The starting design was an 86-residue helical minibinder directed at the BRCT domain of the Pescadillo homolog from Drosophila pseudoobscura pseudoobscura. All structures and outcomes described here were computed, and none was confirmed by experiment.

Target sequence: RLRTLFKGLKFFINREVPREPLVILIRSFGGKVSWDASVFPGATFAENDETITHQIVDRPSLSTQYISRDYIQPQWLFDCVNQRQLLPTNDYFL

Starting binder sequence: SIFAEVRNEFKIILRVVSANTGSFDDPEFIEGLGKLARKAKRTDKKAIKAAKDLEDPRVRRRTLRLLYIFKNLLDALLFLLDDLAN

Co-folded model of the target and the binder:
């Protein structure tokens, strides 16, 4: 079902990613989302939350990455909506 | 400015969606959010035209990228709302 497409998924948005449109998108389709509390108010979970399932990135990074989540470009979200299903993340890594 | 206007409209939509995630069953909510999204889409279209005339190529490229992300978000939101209403 489209309204619950992202139900059960928790997203962390990197600071280089446009927050406002992606938060609207994720919440409208049933997902949970947060960001670094030092960047903007309203964060509900931190980057070190191990229940995060996806982290949205827009630049390559050499920093340590958490193994419990997928690091994906924003396009994955839009393609999932357009296809009405969760797509494999392999083509959306940086 | 048109860019400030589009940002303000997105802030309103963000607040509405965040406060009312359980209201997507309500026809009045669906209609109201649809009106906000269609208005924001018109504003975003005007902003895209204005951004193409920005002089600084780094600012122009970054601004256009953001505005097209807004467009994709609004298309997705309207797609959802049409599915729920009909």

The binder met the target through its first and third helices and a loop. On helix 1, F10, I13 and L14 gathered around target I24, while V17 and S18 reached target R27. Loop residues F24 and D25 lay against target R3. Helix 3 ran from a salt bridge between R65 and target D58 to another between D83 and target R84, crossing a largely hydrophobic surface that included target P18, P21, L25, F29, F78 and L2. Each mutation was made in the binder and compared with the best design at that point, termed the parent.

## Design 1: L66H

L66H placed histidine on helix 3, where leucine had rested against target P18. The design was a poorer predicted binder than the parent and was set aside. Histidine still touched P18, so the contacts alone did not explain the decline, although a polar imidazole may be a less suitable partner than leucine for the nonpolar proline ring.

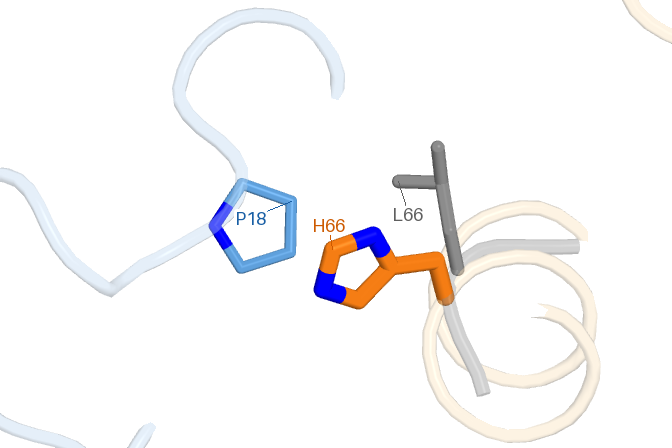
L66H beside target P18, with the old side chain in gray, the new one in orange and target residues in blue. Each close-up shows one of several predicted models, with close polar atoms joined by dashes; the discussion ignores those that don't recur across predictions.

## Design 2: L73I

L73I exchanged leucine for its isomer at a helix 3 position in contact with target P21, I24 and L25. This variant was predicted to bind more weakly, and the parent was kept. Isoleucine preserved those contacts and added target F78; elsewhere, binder F10 gained target P21 and binder F24 lost target R3. Branching next to the backbone may have made the side chain harder to accommodate.

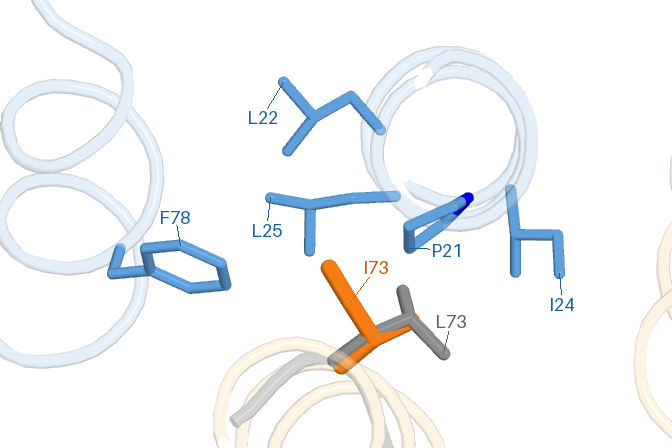
L73I among target P21, L22, I24, L25 and F78.

## Design 3: L14E

L14E introduced a negative charge on helix 1, where leucine had lain against target V23 and I24. The design was a better predicted binder and became the parent. Glutamate formed a salt bridge with target R19, retained both earlier contacts and also touched target E20. Its methylene groups probably replaced part of the leucine's packing, while pairing with arginine outweighed any repulsion from E20.

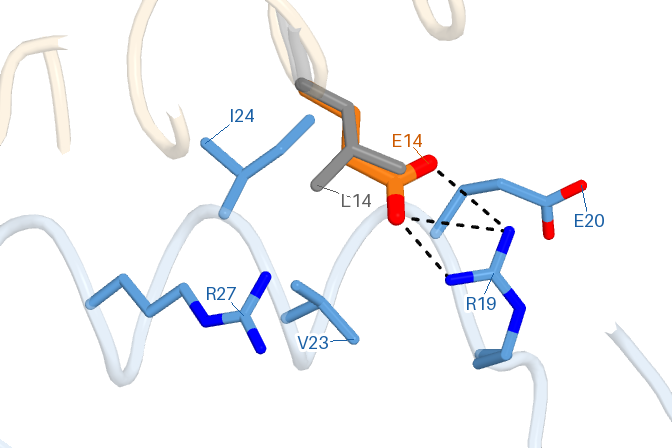
L14E with target R19, E20, V23, I24 and R27.

## Design 4: N72E

On helix 3, N72E substituted glutamate for an asparagine that leaned on target F78. Predicted binding was essentially unchanged, and the mutation was not carried forward. Glutamate stayed against F78 and hydrogen-bonded to target Q75, and binder L73 also reached F78. The new bond may only have repaid the cost of drawing the carboxylate away from water.

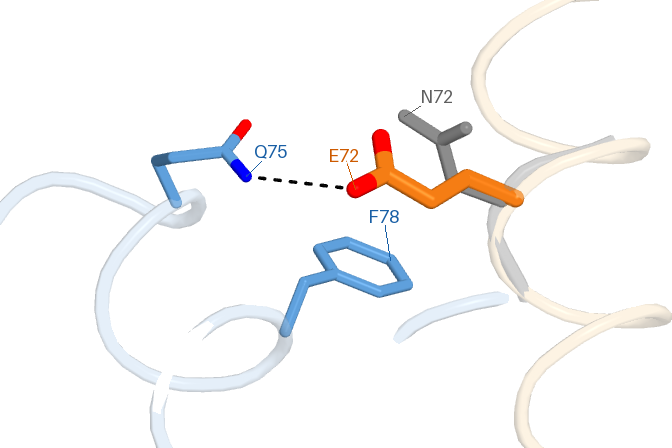
N72E near target Q75 and F78.

## Design 5: F24Y

F24Y added a hydroxyl group to the binder's loop phenylalanine, which sat against target R3 and S28. The result was a much poorer predicted binder, so the parent stood. Tyrosine kept both contacts and even formed a hydrogen bond to S28. Nothing in these interactions accounted for so large a decline, and an extra hydrogen bond was evidently no guarantee of improvement.

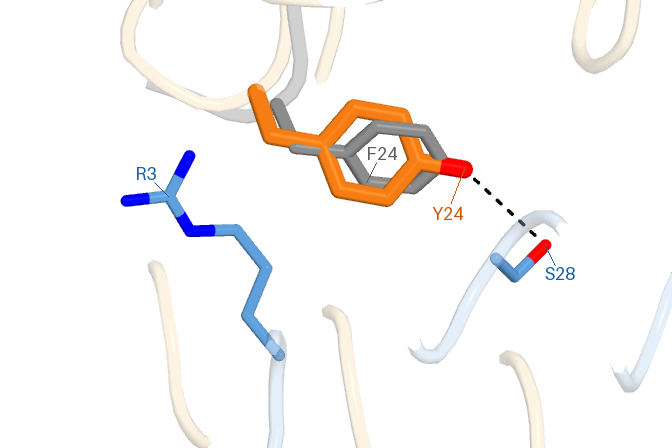
F24Y beside target R3 and S28.

## Design 6: I13V

I13V shortened by one carbon a helix 1 side chain that met target I24. The design was predicted to bind much more weakly and was dropped. Valine still reached I24, and binder L73 gained a contact with target F78, so no missing partner explained the result. The smaller side chain may have covered I24 less closely, a difference to which hydrophobic packing can be sensitive.

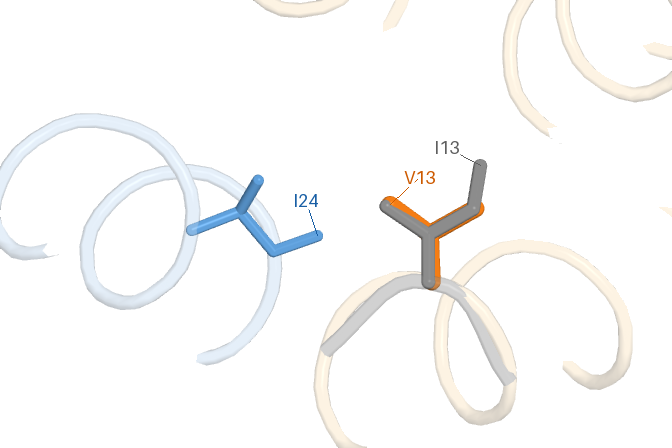
I13V next to target I24.

## Design 7: F24Q

F24Q put a flexible amide in place of the loop's aromatic ring, which had contacted target R3 and S28. This variant was a far poorer predicted binder, and phenylalanine was retained. Glutamine gave up the ring's packing and hydrogen-bonded to the backbone of target S28, while binder D25 formed a salt bridge with target R3. These polar interactions apparently did not offset the cost of accommodating glutamine in this loop.

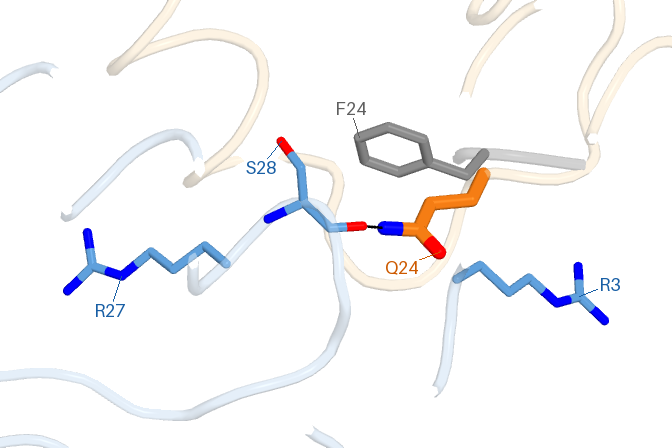
F24Q with target R3, R27 and S28.

## Design 8: L77V

L77V altered a helix 3 leucine that only grazed target I24 and S28. The design was predicted to bind far more weakly and was not pursued. Valine made the same marginal contacts, leaving the loss unexplained at the interface. One possibility is that leucine supported the binder's own fold, which the shorter valine, a less favorable residue in helices, did less well.

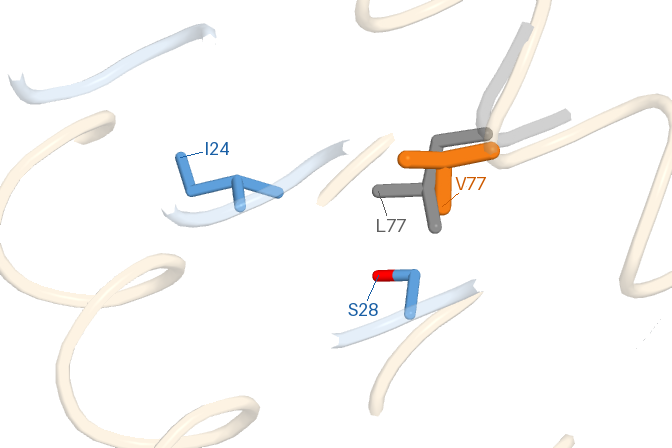
L77V near target I24 and S28.

## Design 9: V17S

V17S placed a small polar residue on helix 1, where valine had nestled against target R27 and S28. It gave a much poorer predicted binder, and the parent remained. Serine made no persistent contact with the target. Binder R7 also lost a salt bridge to target E20, and binder I13 and E14 lost contact with target I24 and V23, respectively, suggesting that valine helped seat the whole helix.

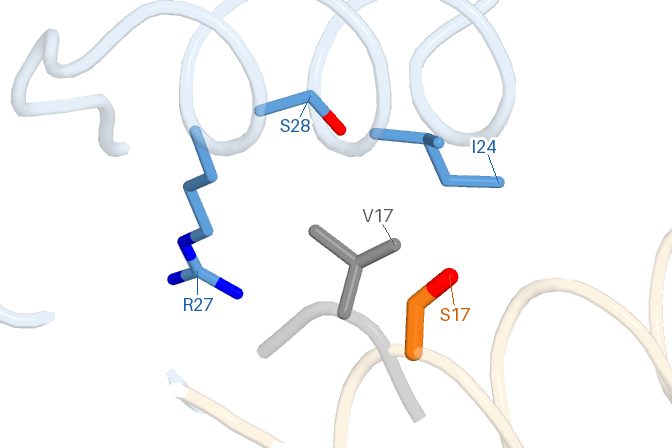
V17S with target I24, R27 and S28.

## Design 10: F24M

F24M replaced the loop phenylalanine, which rested on target R3 and S28, with a flexible hydrophobic chain. The design was predicted to bind much more weakly and was discarded. Methionine held the contact with S28 but not with R3, which formed a salt bridge with binder D25. Hydrophobic character alone therefore seemed insufficient to stand in for phenylalanine in this parent.

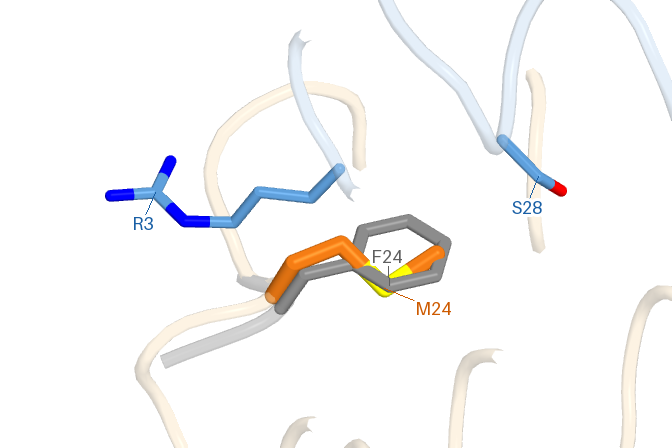
F24M alongside target R3 and S28.

## Design 11: L84Q

Near the end of helix 3, L84Q changed a leucine that only brushed target R3. The design was predicted to bind about as tightly as the parent, which was kept. Glutamate lay more fully against R3, without evident benefit. This position was probably peripheral enough to accept either a polar or a nonpolar side chain.

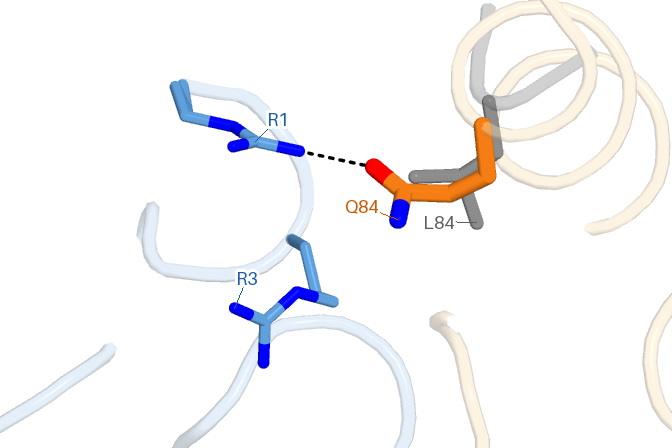
L84Q near target R1 and R3.

## Design 12: F79I

F79I removed an aromatic ring from helix 3 that had spanned target L2, V81 and R84. The variant was a poorer predicted binder and was not retained. Isoleucine made only glancing contact with target L2, N82 and R84. Binder A76 gained target V81, while binder F10 lost target I24. The shorter, branched side chain probably could not cover the surface that the ring had occupied.

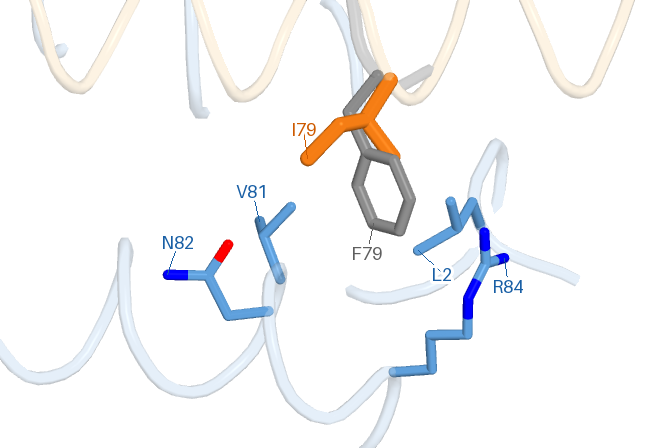
F79I among target L2, V81, N82 and R84.

## Design 13: F70G

F70G removed the entire side chain from a helix 3 residue that had pressed against target P21. The design was predicted to bind more tightly and became the parent, now carrying L14E+F70G. Glycine had no lasting target contact, binder R7 lost its salt bridge to target E20, and binder F10 lost contact with target I24. These losses did not explain the gain, but the bulky ring may have hindered the fit around P21.

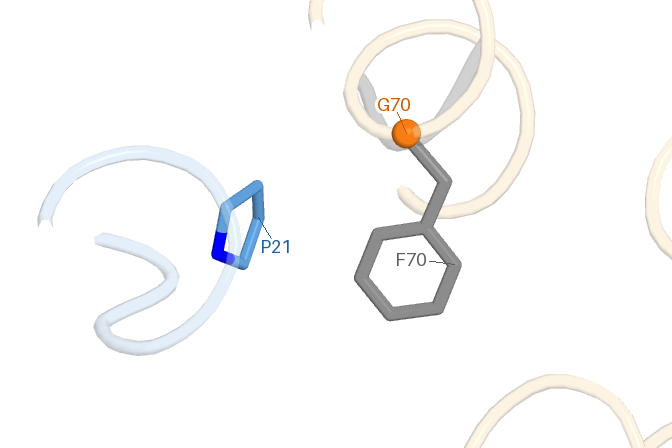
F70G beside target P21.

## Design 14: T21I

T21I made a loop residue hydrophobic at a position where the threonine had formed a backbone hydrogen bond with target R3. Predicted binding stayed at about the parent's level, and threonine was kept. Isoleucine preserved the bond and added contact with target R27. Because a backbone bond need not depend on the side chain, the position may have been largely indifferent to the exchange.

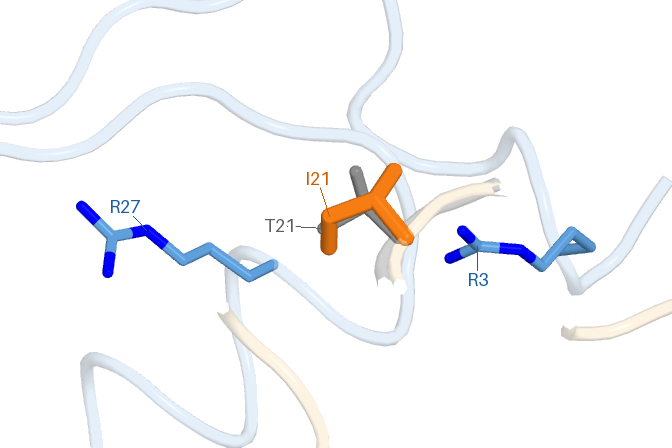
T21I with target R3 and R27.

## Design 15: K11Q

K11Q removed a positive charge from helix 1, where lysine had made only slight contact with target E20. The design was neither a better nor a poorer predicted binder, so the parent stood. Glutamine formed a hydrogen bond to E20, perhaps exchanging a loose electrostatic attraction for an interaction of similar value.

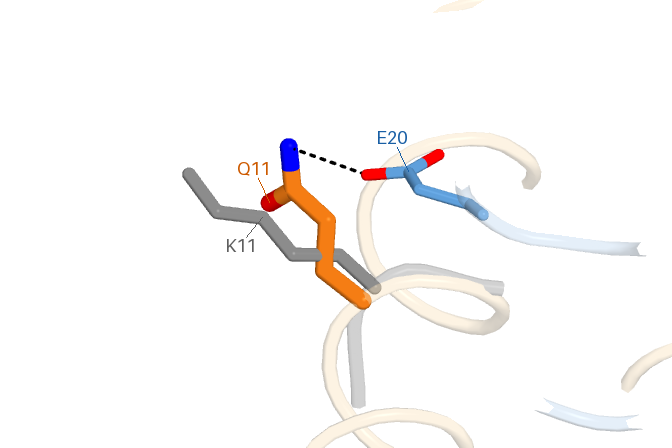
K11Q next to target E20.

## Design 16: L73M

L73M introduced an unbranched side chain on helix 3, where the parent's leucine touched target P21, I24, L25 and F78. This design was a better predicted binder and was adopted as the parent. Methionine retained all but F78. Binder F10 and L66 gained target P21, binder I69 gained target L22, and binder E14 no longer lay close to the like charge of target E20. Taken with L73I, this suggested that a flexible chain let the neighboring residues settle more favorably than a branched one.

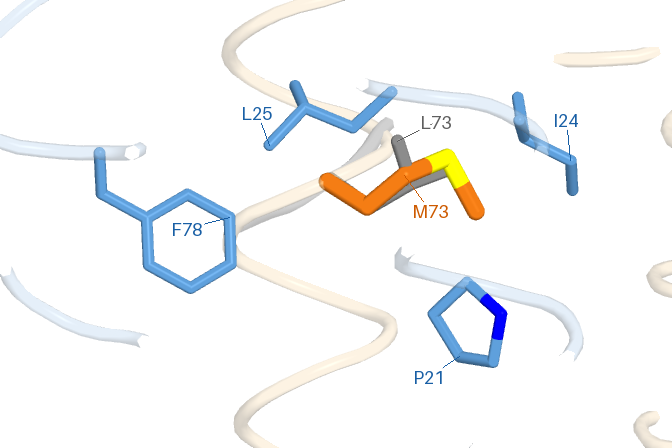
L73M among target P21, I24, L25 and F78.

## Design 17: N72W

N72W placed a large aromatic group at the helix 3 asparagine that adjoined target F78. Predicted binding was comparable to that of the parent, and the mutation was left out. Tryptophan also lay against F78, and binder K11 gained contact with target E20. Since glutamate had likewise made little difference, this position appeared insensitive to both size and charge.

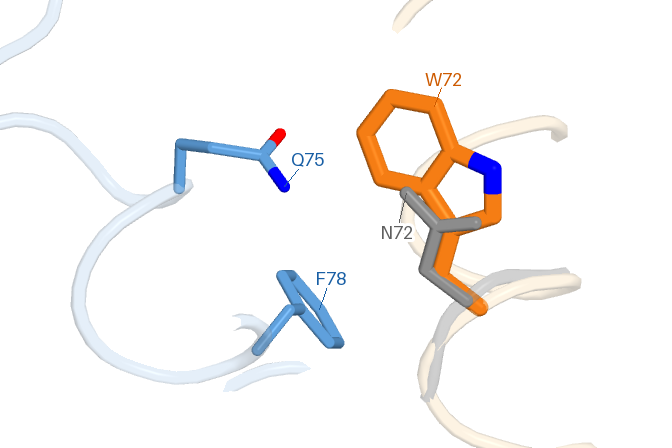
N72W near target Q75 and F78.

## Design 18: F24T

F24T substituted a small polar residue for the loop phenylalanine lying against target R3 and S28. The design was predicted to bind about as tightly as the parent, which was retained. Threonine only skimmed R3, and binder T21 lost its backbone hydrogen bond to that arginine, but binder D25 gained a salt bridge and binder L84 a packing contact with it. These may have compensated, although the same salt bridge had not rescued F24Q or F24M. The parent had also changed since those designs, so the tolerance could not be assigned to threonine alone.

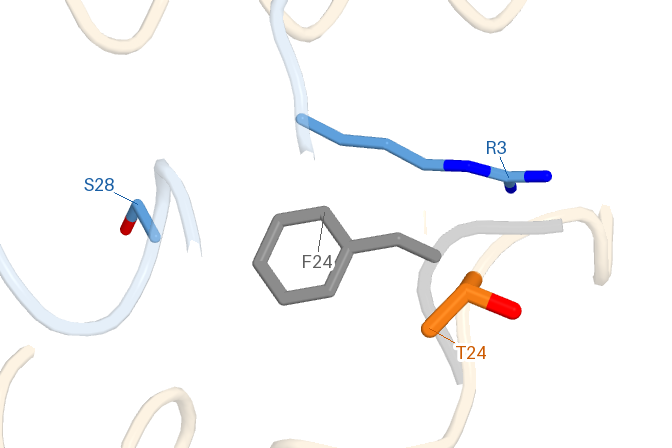
F24T beside target R3 and S28.

## The best design and the target's preferences

The best design overall was design 16, which carried L14E+F70G+L73M. It was predicted to bind far more tightly than the starting design, and its interface was modelled with confidence.

Final binder sequence: SIFAEVRNEFKIIERVVSANTGSFDDPEFIEGLGKLARKAKRTDKKAIKAAKDLEDPRVRRRTLRLLYIGKNMLDALLFLLDDLAN

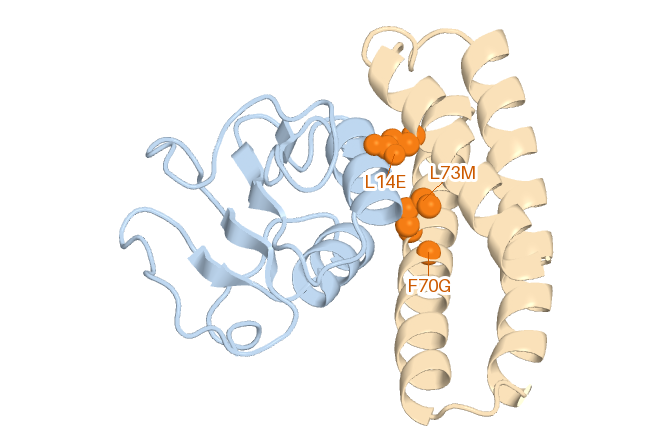
The whole final complex, with the target in pale blue, the binder in pale orange and the L14E+F70G+L73M positions as orange spheres.

The predictions favored a hydrophobic center over target P21, I24, L25 and F29, bordered by complementary charges. On binder helix 1, this meant isoleucine at 13, valine at 17 and a glutamate at 14 that could pair with target R19. On helix 3, it meant flexible methionine at 73, leucine at 77, an aromatic ring at 79 and glycine rather than phenylalanine at 70. Binder I69, A76 and L80 extended the packing, and binder R7, R65 and D83 paired with target E20, D58 and R84, respectively, although none of these was varied.

The predictions disfavored shorter side chains at binder positions 13, 17, 77 and 79, histidine in place of leucine at 66, and isoleucine at 73. Phenylalanine was the safest choice at binder position 24, where tyrosine, glutamine and methionine were strongly disfavored and only threonine, in a later parent, was tolerated. The substitutions tried at binder positions 11, 21, 72 and 84 made little difference to predicted binding, even when they added a contact or a hydrogen bond.